# Nanobody substitutions at a helical surface of TsaB

The target was TsaB from Alphaproteobacteria, the dimerization subunit of the tRNA threonylcarbamoyltransferase complex. Its site was a largely hydrophobic helical surface, bordered by charged residues and a polar loop.

Target sequence: MNIIALDTVAGASSVAVFSGGKKVYNYRKVLDRGHAEVLIPMMKEAISSVSFEFLDLELIAVTVGPGSFTGIRVGLATARSLSVAAKVPVIGVTSFEAVAASITEKEWAGVPVLIALETRRDDFYLQMFNEARARLGEPKAVGSLDIVSYVSDQLGLQTDILVAGDGAERAVSEIGGRSERFKCRLAASLAGPDAIQVAEIAQESHLSGYACLPAEPFYLRAPHVQVPIKSG

Starting nanobody (VHH, 120 residues): QVQLVESGGGVVQPGRSLRLSCAASGFIPNPLTSGWYRQAPGKQRELVASILVIFDVPNYADSVKGRFTISRDNSKNTMYLQMNSLKPEDTAVYYCATKVLTEYRGYTYWGQGTQVTVSS

Modelled complex:
């Protein structure tokens, strides 16, 4: 299956291309700004580097958030435009699912996982997963003062936690500074979402025949509502 | 400051052809799509044809497939809409547009429009 995946929601822009069930291209650029400016050339390079043509794409995947409002919109606008041109569907993938998919079975081994993502504020975007990779509780924007209560609410008597995501180091520090209950370990990768895992999840969801997430923004904060204005 | 300017509209009989042009007066960074829209009196603006710029892939509304062709001439910074076998229902104001992505939000440059009238 020929898949292109995009991620622009956090501290990087990335593109991945899968064909025949395996990754055939990927590129990730770490940056603070300019996600839109790099994404279009990155896609051109990705398609020119593979043995099939743009019209041979069968699936498009995109990170829907949480993350930067601008970054989410850049990725979605791009994915939707590709979908119209190629006449193929778009699958949405959350930042939490993408980061969780980067964690190996060996690392996950019998412990719950906290995915902690940076918000560029003093809070976090948080989602817990159990030992079987299933979601525990709801994803939430959680202030640093409330992180221990968020984690406690999901964990009953469990005390061992693997922490991943681009906010993971700060999350472990905040938990440790407020409670001695939990034994937190950092995952080997502390990166935010990557188009590689976005493509992996999209392929898995499509092959299973299960309903995929729509290509709609996933906000844990209300975006600002603006009155539409004409350009020019 | 970028302006899009349409030309080539007019009054024609059914079955005839027109060629619309859209010239850009400046540099448009990182265009995602360029295309043509139309709006008939009392109706909403609708997509007629577009190009995904990076891969040069056209897309057409069902009502115009096989009759209309979108193209670009980068040396002239101009986009075209060749309209063949015109019908009265093609009567509308035609707008060219270019959608761009920026760090802030995607937005669209619009032309001022050119009238196409198909009547016997």
């Amino acid at each position: 299956m020929n898949i292109i995946a995009l991620d622009t929601v956090a501290g990087a822009s990335s593109v991945a291309v899968f064909s025949g069930g395996k990754k055939v291209y990927n590129y990730r650029k770490v940056l603070d700004r300019g996600h839109a400016e790099v994404l279009i050339p990155m896609m051109k390079e990705a398609i020119s580097s593979v043995s099939f043509e743009f019209l041979d794409l069968e699936l498009i995947a995109v990170t829907v958030g949480p993350g930067s409002f601008t970054g989410i919109r850049v990725g979605l606008a791009t994915a939707r435009s590709l979908s119209v041109a190629a006449k193929v569907p778009v699958i949405g993938v959350t930042s939490f699912e993408a980061v969780a998919a980067s964690i190996t079975e060996k690392e996950w081994a019998g412990v719950p996982v906290l995915i902690a993502l940076e918000t560029r504020r003093d809070d976090f975007y948080l989602q817990m997963f159990n030992e079987a990779r299933a979601r525990l509780g709801e994803p939430k924007a959680v202030g640093s003062l409330d992180i221990v209560s968020y984690v406690s609410d999901q964990l009953g008597l469990q005390t061992d936690i693997l922490v991943a995501g681009d906010g993971a180091e700060r999350a472990v520090s905040e938990i440790g500074g407020r409670s001695e209950r939990f034994k937190c370990r950092l995952a080997a990768s502390l990166a935010g979402p990557d188009a590689i895992q976005v493509a992996e999840i999209a392929q898995e969801s499509h092959l299973s025949g299960y309903a995929c997430l729509p290509a709609e923004p996933f906000y844990l904060r209300a975006p600002h509502v603006q009155v539409p204005i004409k350009s020019g | 400051q970028v302006q899009l300017v349409e030309s080539g509209g007019g009054v024609v009989q059914p079955g005839r052809s027109l060629r619309l042009s859209c010239a850009a007066s400046g540099f448009i960074p990182n265009p995602l799509t360029s295309g043509w829209y139309r709006q008939a009196p009392g109706k909403q603006r609708e997509l007629v044809a577009s190009i995904l710029v990076i891969f040069d892939v056209p897309n057409y509304a069902d009502s115009v497939k096989g009759r209309f062709t979108i193209s670009r001439d980068n040396s002239k910074n101009t986009m075209y809409l060749q309209m063949n076998s015109l019908k009265p229902e093609d009567t509308a104001v035609y707008y060219c547009a270019t959608k761009v992505l920026t760090e802030y939000r995607g937005y669209t440059y619009w032309g001022q429009g050119t009238q196409v009238t198909v009547s016997s």

All structures and effects on binding were a prediction model's best guesses, and none was measured. Numbering is sequential along each chain and follows no antibody scheme. Each step was made from, and compared with, the parent sequence, meaning the best design up to that point.

## 1. N30V and Y109T

Binder N30, in CDR1, grazed target E37 and I40, while Y109, in CDR3, just reached target S231. With N30V and Y109T, predicted binding was about as strong as in the parent sequence, which was retained. V30 rested against target I40, and T109 had no lasting contact. Either both changes mattered little or their effects cancelled.

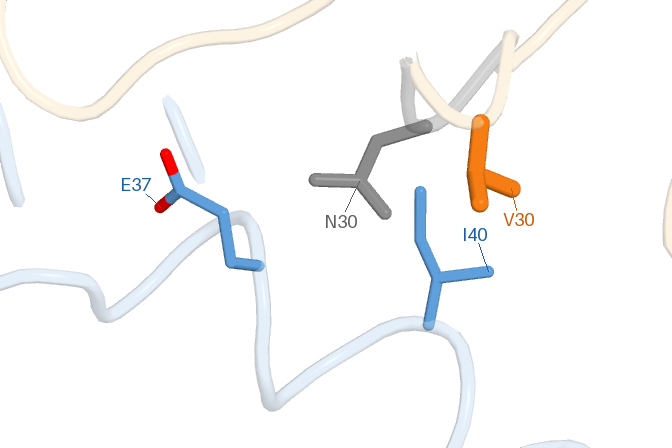
N30V beside target E37 and I40, with the old side chain in gray, the new one in orange and target residues in blue. Dashes in these pictures mark polar contacts in a single prediction; the discussion ignores those that don't recur across predictions.

## 2. I54D and E103V

Binder I54, in CDR2, lay against target I40, M43 and K44. E103, in CDR3, met target R33 and G34 and hydrogen-bonded to T70 and the backbone of G34 and H35. Together, I54D and E103V hurt modelled binding and were dropped. The variant could not be placed reliably on the target. Putting a charge against hydrophobic residues and removing a hydrogen-bonding carboxylate were both plausible costs, but this step did not separate them.

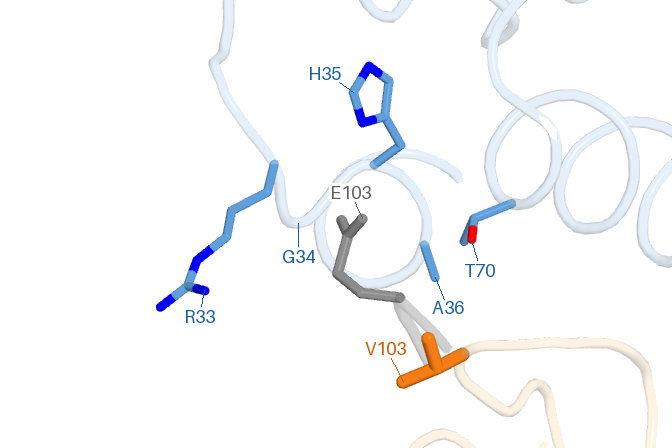
E103V with target R33, G34, H35, A36 and T70.

## 3. F55V

F55V shortened a CDR2 side chain that sat among target M43, K44, I47, F54 and L82. The binder's predicted hold loosened, so F55 stayed. No trustworthy arrangement of the complex emerged, but valine was probably too small to cover the broad hydrophobic patch that the aromatic ring had spanned.

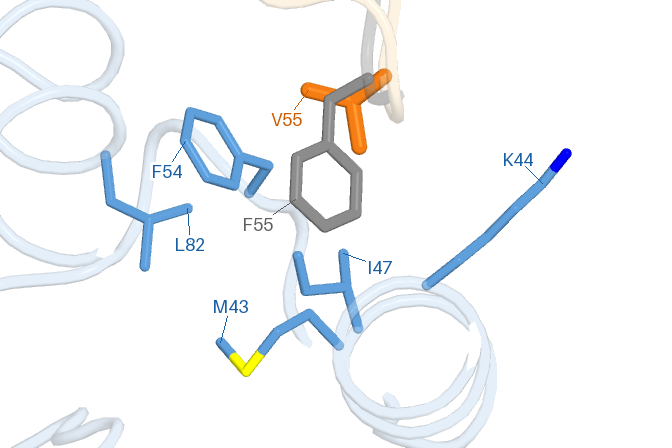
F55V with target M43, K44, I47, F54 and L82.

## 4. L32Q

Binder L32, in CDR1, pressed against target S81. In the L32Q variant, computed binding was weaker, and the parent sequence was kept. The new contacts were uncertain. Glutamine's amide needs hydrogen-bond partners once shielded from water, and this position may have called for a closely fitting nonpolar group instead.

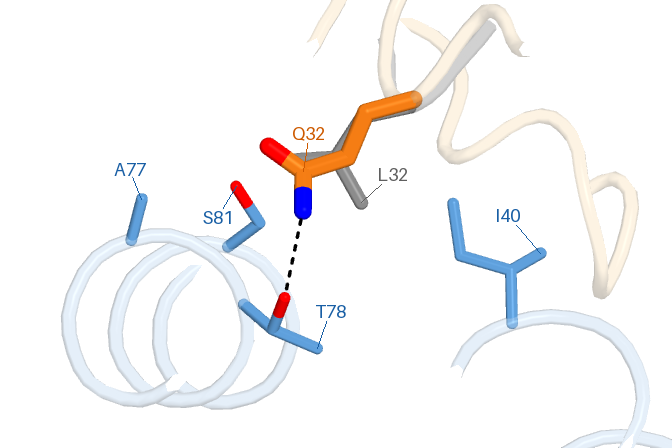
L32Q with target I40, A77, T78 and S81.

## 5. V57S and T108S

Binder V57, in CDR2, contacted target F54 and A85, whereas T108, in CDR3, only brushed target S231. The pair V57S and T108S impaired predicted binding and was set aside. The model did not settle on a binding geometry. Losing valine's hydrophobic contact seemed the likelier cause, although neither substitution was tested alone.

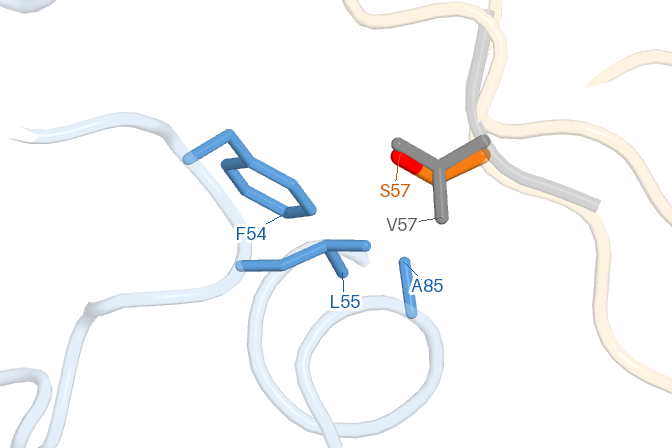
V57S with target F54, L55 and A85.

## 6. N30M and Y109L

N30M and Y109L revisited the binder residues that lightly touched target E37 and I40, and target S231, respectively. The expected hold was neither tighter nor looser, leaving the parent sequence unchanged. M30 lay across target E37, I40 and P41, while L109 found no stable partner. As in step 1, extra nonpolar contact at position 30 brought no net benefit when Y109 was also replaced.

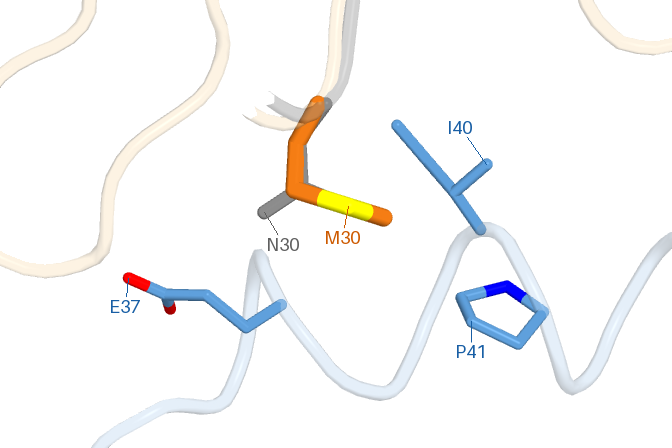
N30M with target E37, I40 and P41.

## 7. E103L

E103L alone replaced the binder glutamate that rested on target R33 and G34 and hydrogen-bonded to G34, H35 and T70. The variant was predicted to bind more weakly than the parent sequence and was not kept. Its position on the target was unresolved. A hydrophobic side chain probably suited this polar loop poorly, since it could not satisfy the exposed backbone groups. The same problem may have contributed in step 2.

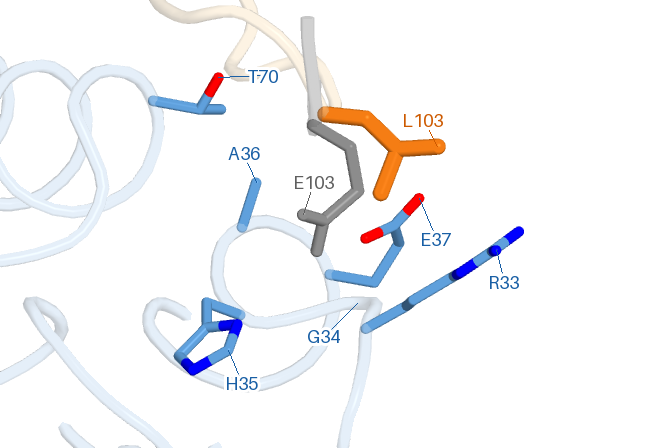
E103L with target R33, G34, H35, A36, E37 and T70.

## 8. L32I

L32I exchanged the binder leucine lying against target S81 for its isomer. This reduced computed binding, and leucine was retained. No dependable contacts could be assigned. Since both glutamine and isoleucine fared worse, shape probably mattered here and hydrophobicity alone was insufficient. Isoleucine branches closer to the backbone and may not have fitted the same space.

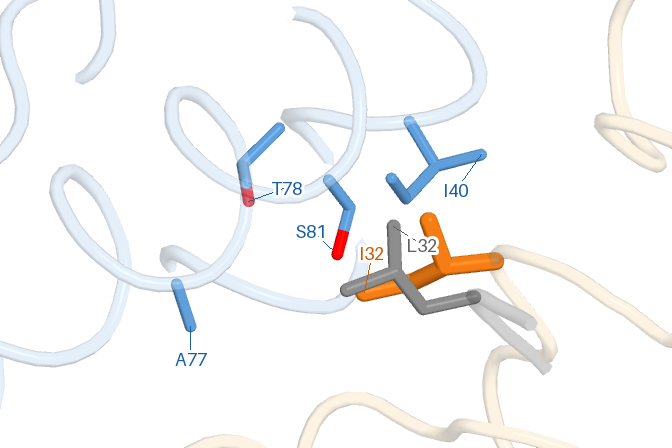
L32I with target I40, A77, T78 and S81.

## 9. G106E

G106E added an acidic side chain at a CDR3 position that had no consistent contact with the target. The predicted hold became far tighter, and the variant became the parent sequence. E106 packed against target A77, while binder E103 lost its packing against target R33. These changes alone did not explain so large a gain. Glutamate may have complemented the positive charge of nearby target R73, and replacing a flexible glycine may also have steadied CDR3.

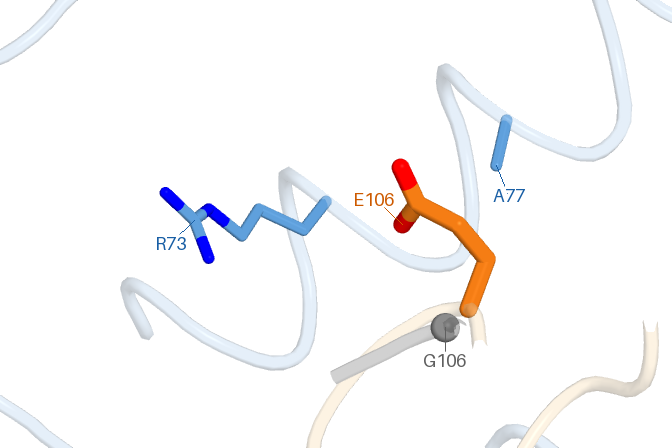
G106E with target R73 and A77.

## 10. R105V

Binder R105, in CDR3, made only glancing contact with target R73. In the R105V variant, modelled binding was about as strong as in the parent sequence, so arginine remained. V105 settled against target T70 and R73. Neither that contact nor the removal of a positive charge near R73 yielded a net gain, for reasons the contacts did not reveal.

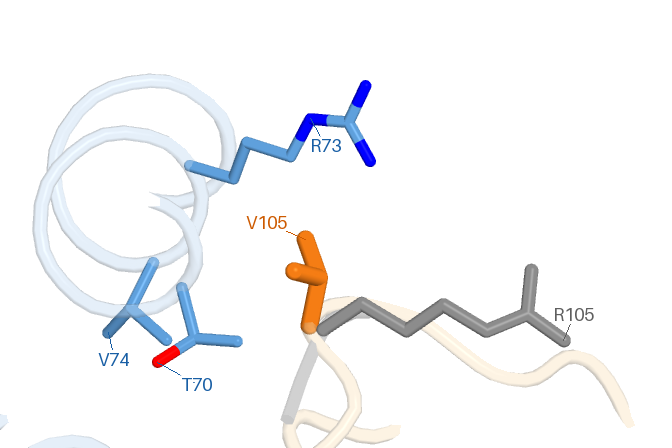
R105V with target T70, R73 and V74.

## 11. K99L

Binder K99, in CDR3, skimmed target S81. K99L helped predicted binding and was carried forward alongside G106E. L99 itself only grazed target A77 and S81, but binder L101 gained packing against target A36 and L39. Binder N30 shifted its hydrogen bond from the backbone of target A36 to that of E37, and binder F55 lost its packing against target M43. The benefit was probably indirect, with a neutral side chain letting CDR3 sit better on the hydrophobic surface.

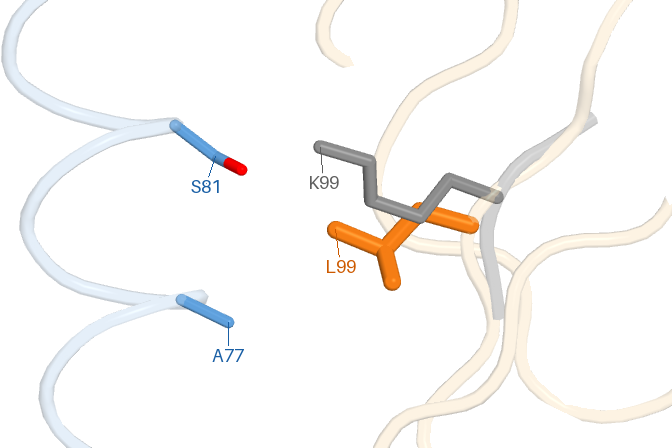
K99L with target A77 and S81.

## 12. I54V and Y104D

I54V trimmed the CDR2 residue lying on target I40, M43 and K44, and Y104D replaced a CDR3 tyrosine that leaned on and hydrogen-bonded to target R33. The computed hold tightened, and both substitutions entered the parent sequence.

V54 kept target I40 and K44, while binder F55 regained M43. D104 stayed against target R33 and hydrogen-bonded to the G34 backbone. Binder E103 regained its contact with R33 and traded a backbone hydrogen bond with target G34 for one with H35. Close approaches between like charges also disappeared, between binder E103 and target E37 and between binder R105 and target R73. A better match to the target loop was a plausible explanation, though neither substitution could be credited alone.

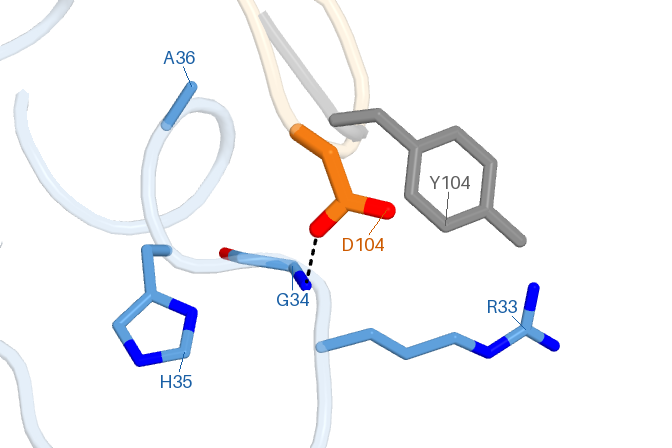
Y104D with target R33, G34, H35 and A36.

## 13. E103K

Binder E103 now contacted target R33 and E37, formed a salt bridge with R33, and made backbone-to-backbone hydrogen bonds with H35, A36 and E37. With E103K, predicted binding roughly matched that of the parent sequence, which was kept. K103 lay against target G34 and E37 and preserved those backbone bonds, despite bringing a positive charge close to R33. In this background, backbone pairing apparently mattered more than the sign of the charge. Unlike the valine and leucine tried in an earlier parent, lysine was also long and polar.

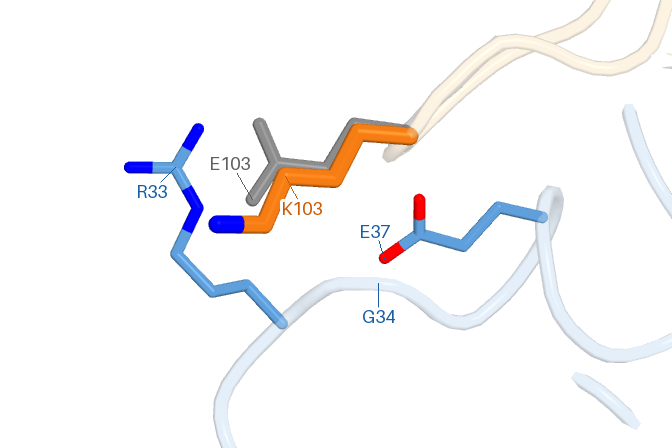
E103K with target R33, G34 and E37.

## 14. L52Q and L101F

Binder L52, in CDR2, nestled among target F54, S81, L82 and A85, and L101, in CDR3, among target A36, L39 and I40. Combining L52Q with L101F greatly hurt modelled binding, and neither was adopted.

Q52 hydrogen-bonded to target S81 and kept A85, but lost F54 and L82. F101 kept target A36 while exchanging L39 and I40 for V74 and A77. Binder F55 gained target L82, but binder L32 lost target I40, and binder N30 and T102 lost their hydrogen bonds to the target E37 backbone. Both added polarity in the hydrophobic patch and displacement of CDR3 by a bulky ring could have contributed.

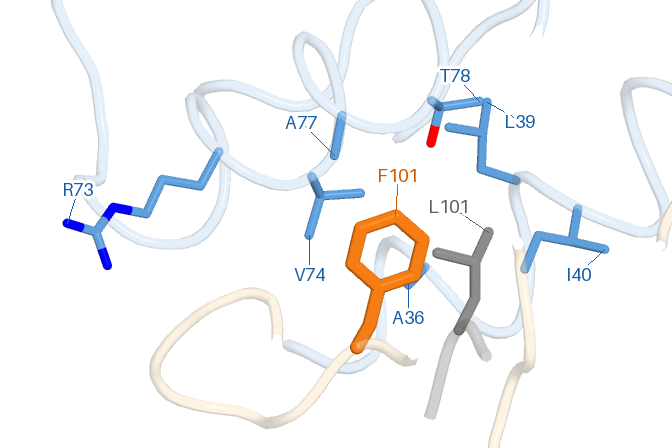
L101F with target A36, L39, I40, R73, V74, A77 and T78.

## 15. T33D and L101F

T33D altered a CDR1 residue in faint contact with target S81, while L101F again replaced the leucine on target A36, L39 and I40. The predicted hold was far looser, and the parent sequence stood. D33 hydrogen-bonded to target S81 and binder D104 to target H35, but F101 again shifted toward target V74 and A77. Binder N30 and T102 again lost their bonds to target E37. This recurrence cast suspicion on phenylalanine, although it was never tested alone.

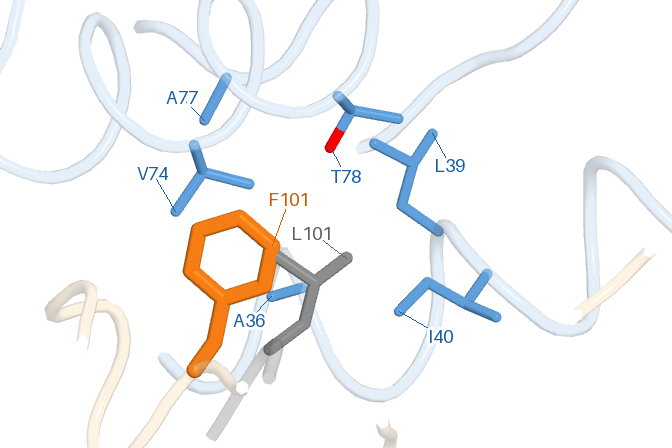
L101F with target A36, L39, I40, V74, A77 and T78.

## 16. T33R and R105Y

Binder T33 lightly touched target S81, and binder R105 now brushed target A36 and V74. With T33R and R105Y, computed binding was far weaker, and both were discarded. The new arginine only grazed target S81 and V84, and Y105 made no persistent contact. Binder N59 lost its hydrogen bond to target K87, binder L101 lost target L39, and binder N30 switched back to the target A36 backbone. Either bulky replacement may have disturbed the surrounding interface while adding little of its own.

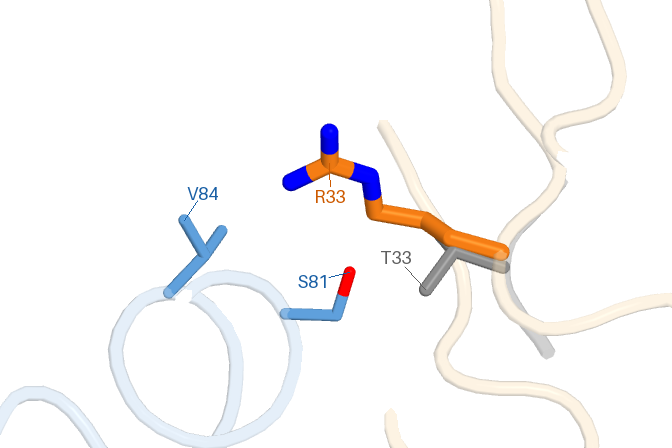
T33R with target S81 and V84.

## The final design and what the target favored

The best design came from step 12 and carried I54V, K99L, Y104D and G106E. Its interface was modelled with confidence, and its predicted binding was far better than at the start.

Final sequence: QVQLVESGGGVVQPGRSLRLSCAASGFIPNPLTSGWYRQAPGKQRELVASILVVFDVPNYADSVKGRFTISRDNSKNTMYLQMNSLKPEDTAVYYCATLVLTEDREYTYWGQGTQVTVSS

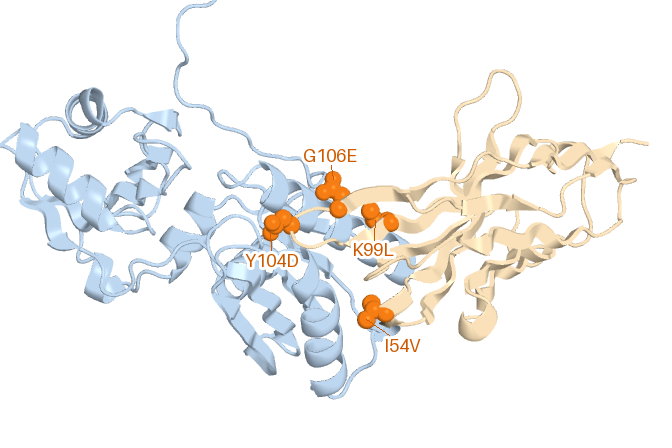
The final complex, with the target in pale blue, the binder in pale orange and side chains that differ from the start as orange spheres.

Against the target's helices, the predictions favored hydrophobic binder side chains of suitable shape: leucine at 32, 52 and 101, phenylalanine at 55, and valine at 54 and 57. Leucine was preferred to lysine at 99. At the margins, binder N59 hydrogen-bonded to target K87, and binder E106, whose introduction gave the largest predicted gain, formed a salt bridge with target R73 in the final design.

Along target R33 to E37, the predictions favored a polar CDR3 segment, with backbone pairing through binder positions 102 and 103. Glutamate or lysine served at 103, and aspartate at 104 was favored in combination with V54. The predictions argued against hydrophobic residues at 103, shrinking F55, and even a conservative replacement of L32. With less certainty, because the substitutions came in pairs, they also disfavored polar residues at binder positions 52, 54 and 57, a charge at 33, and an aromatic ring at 101.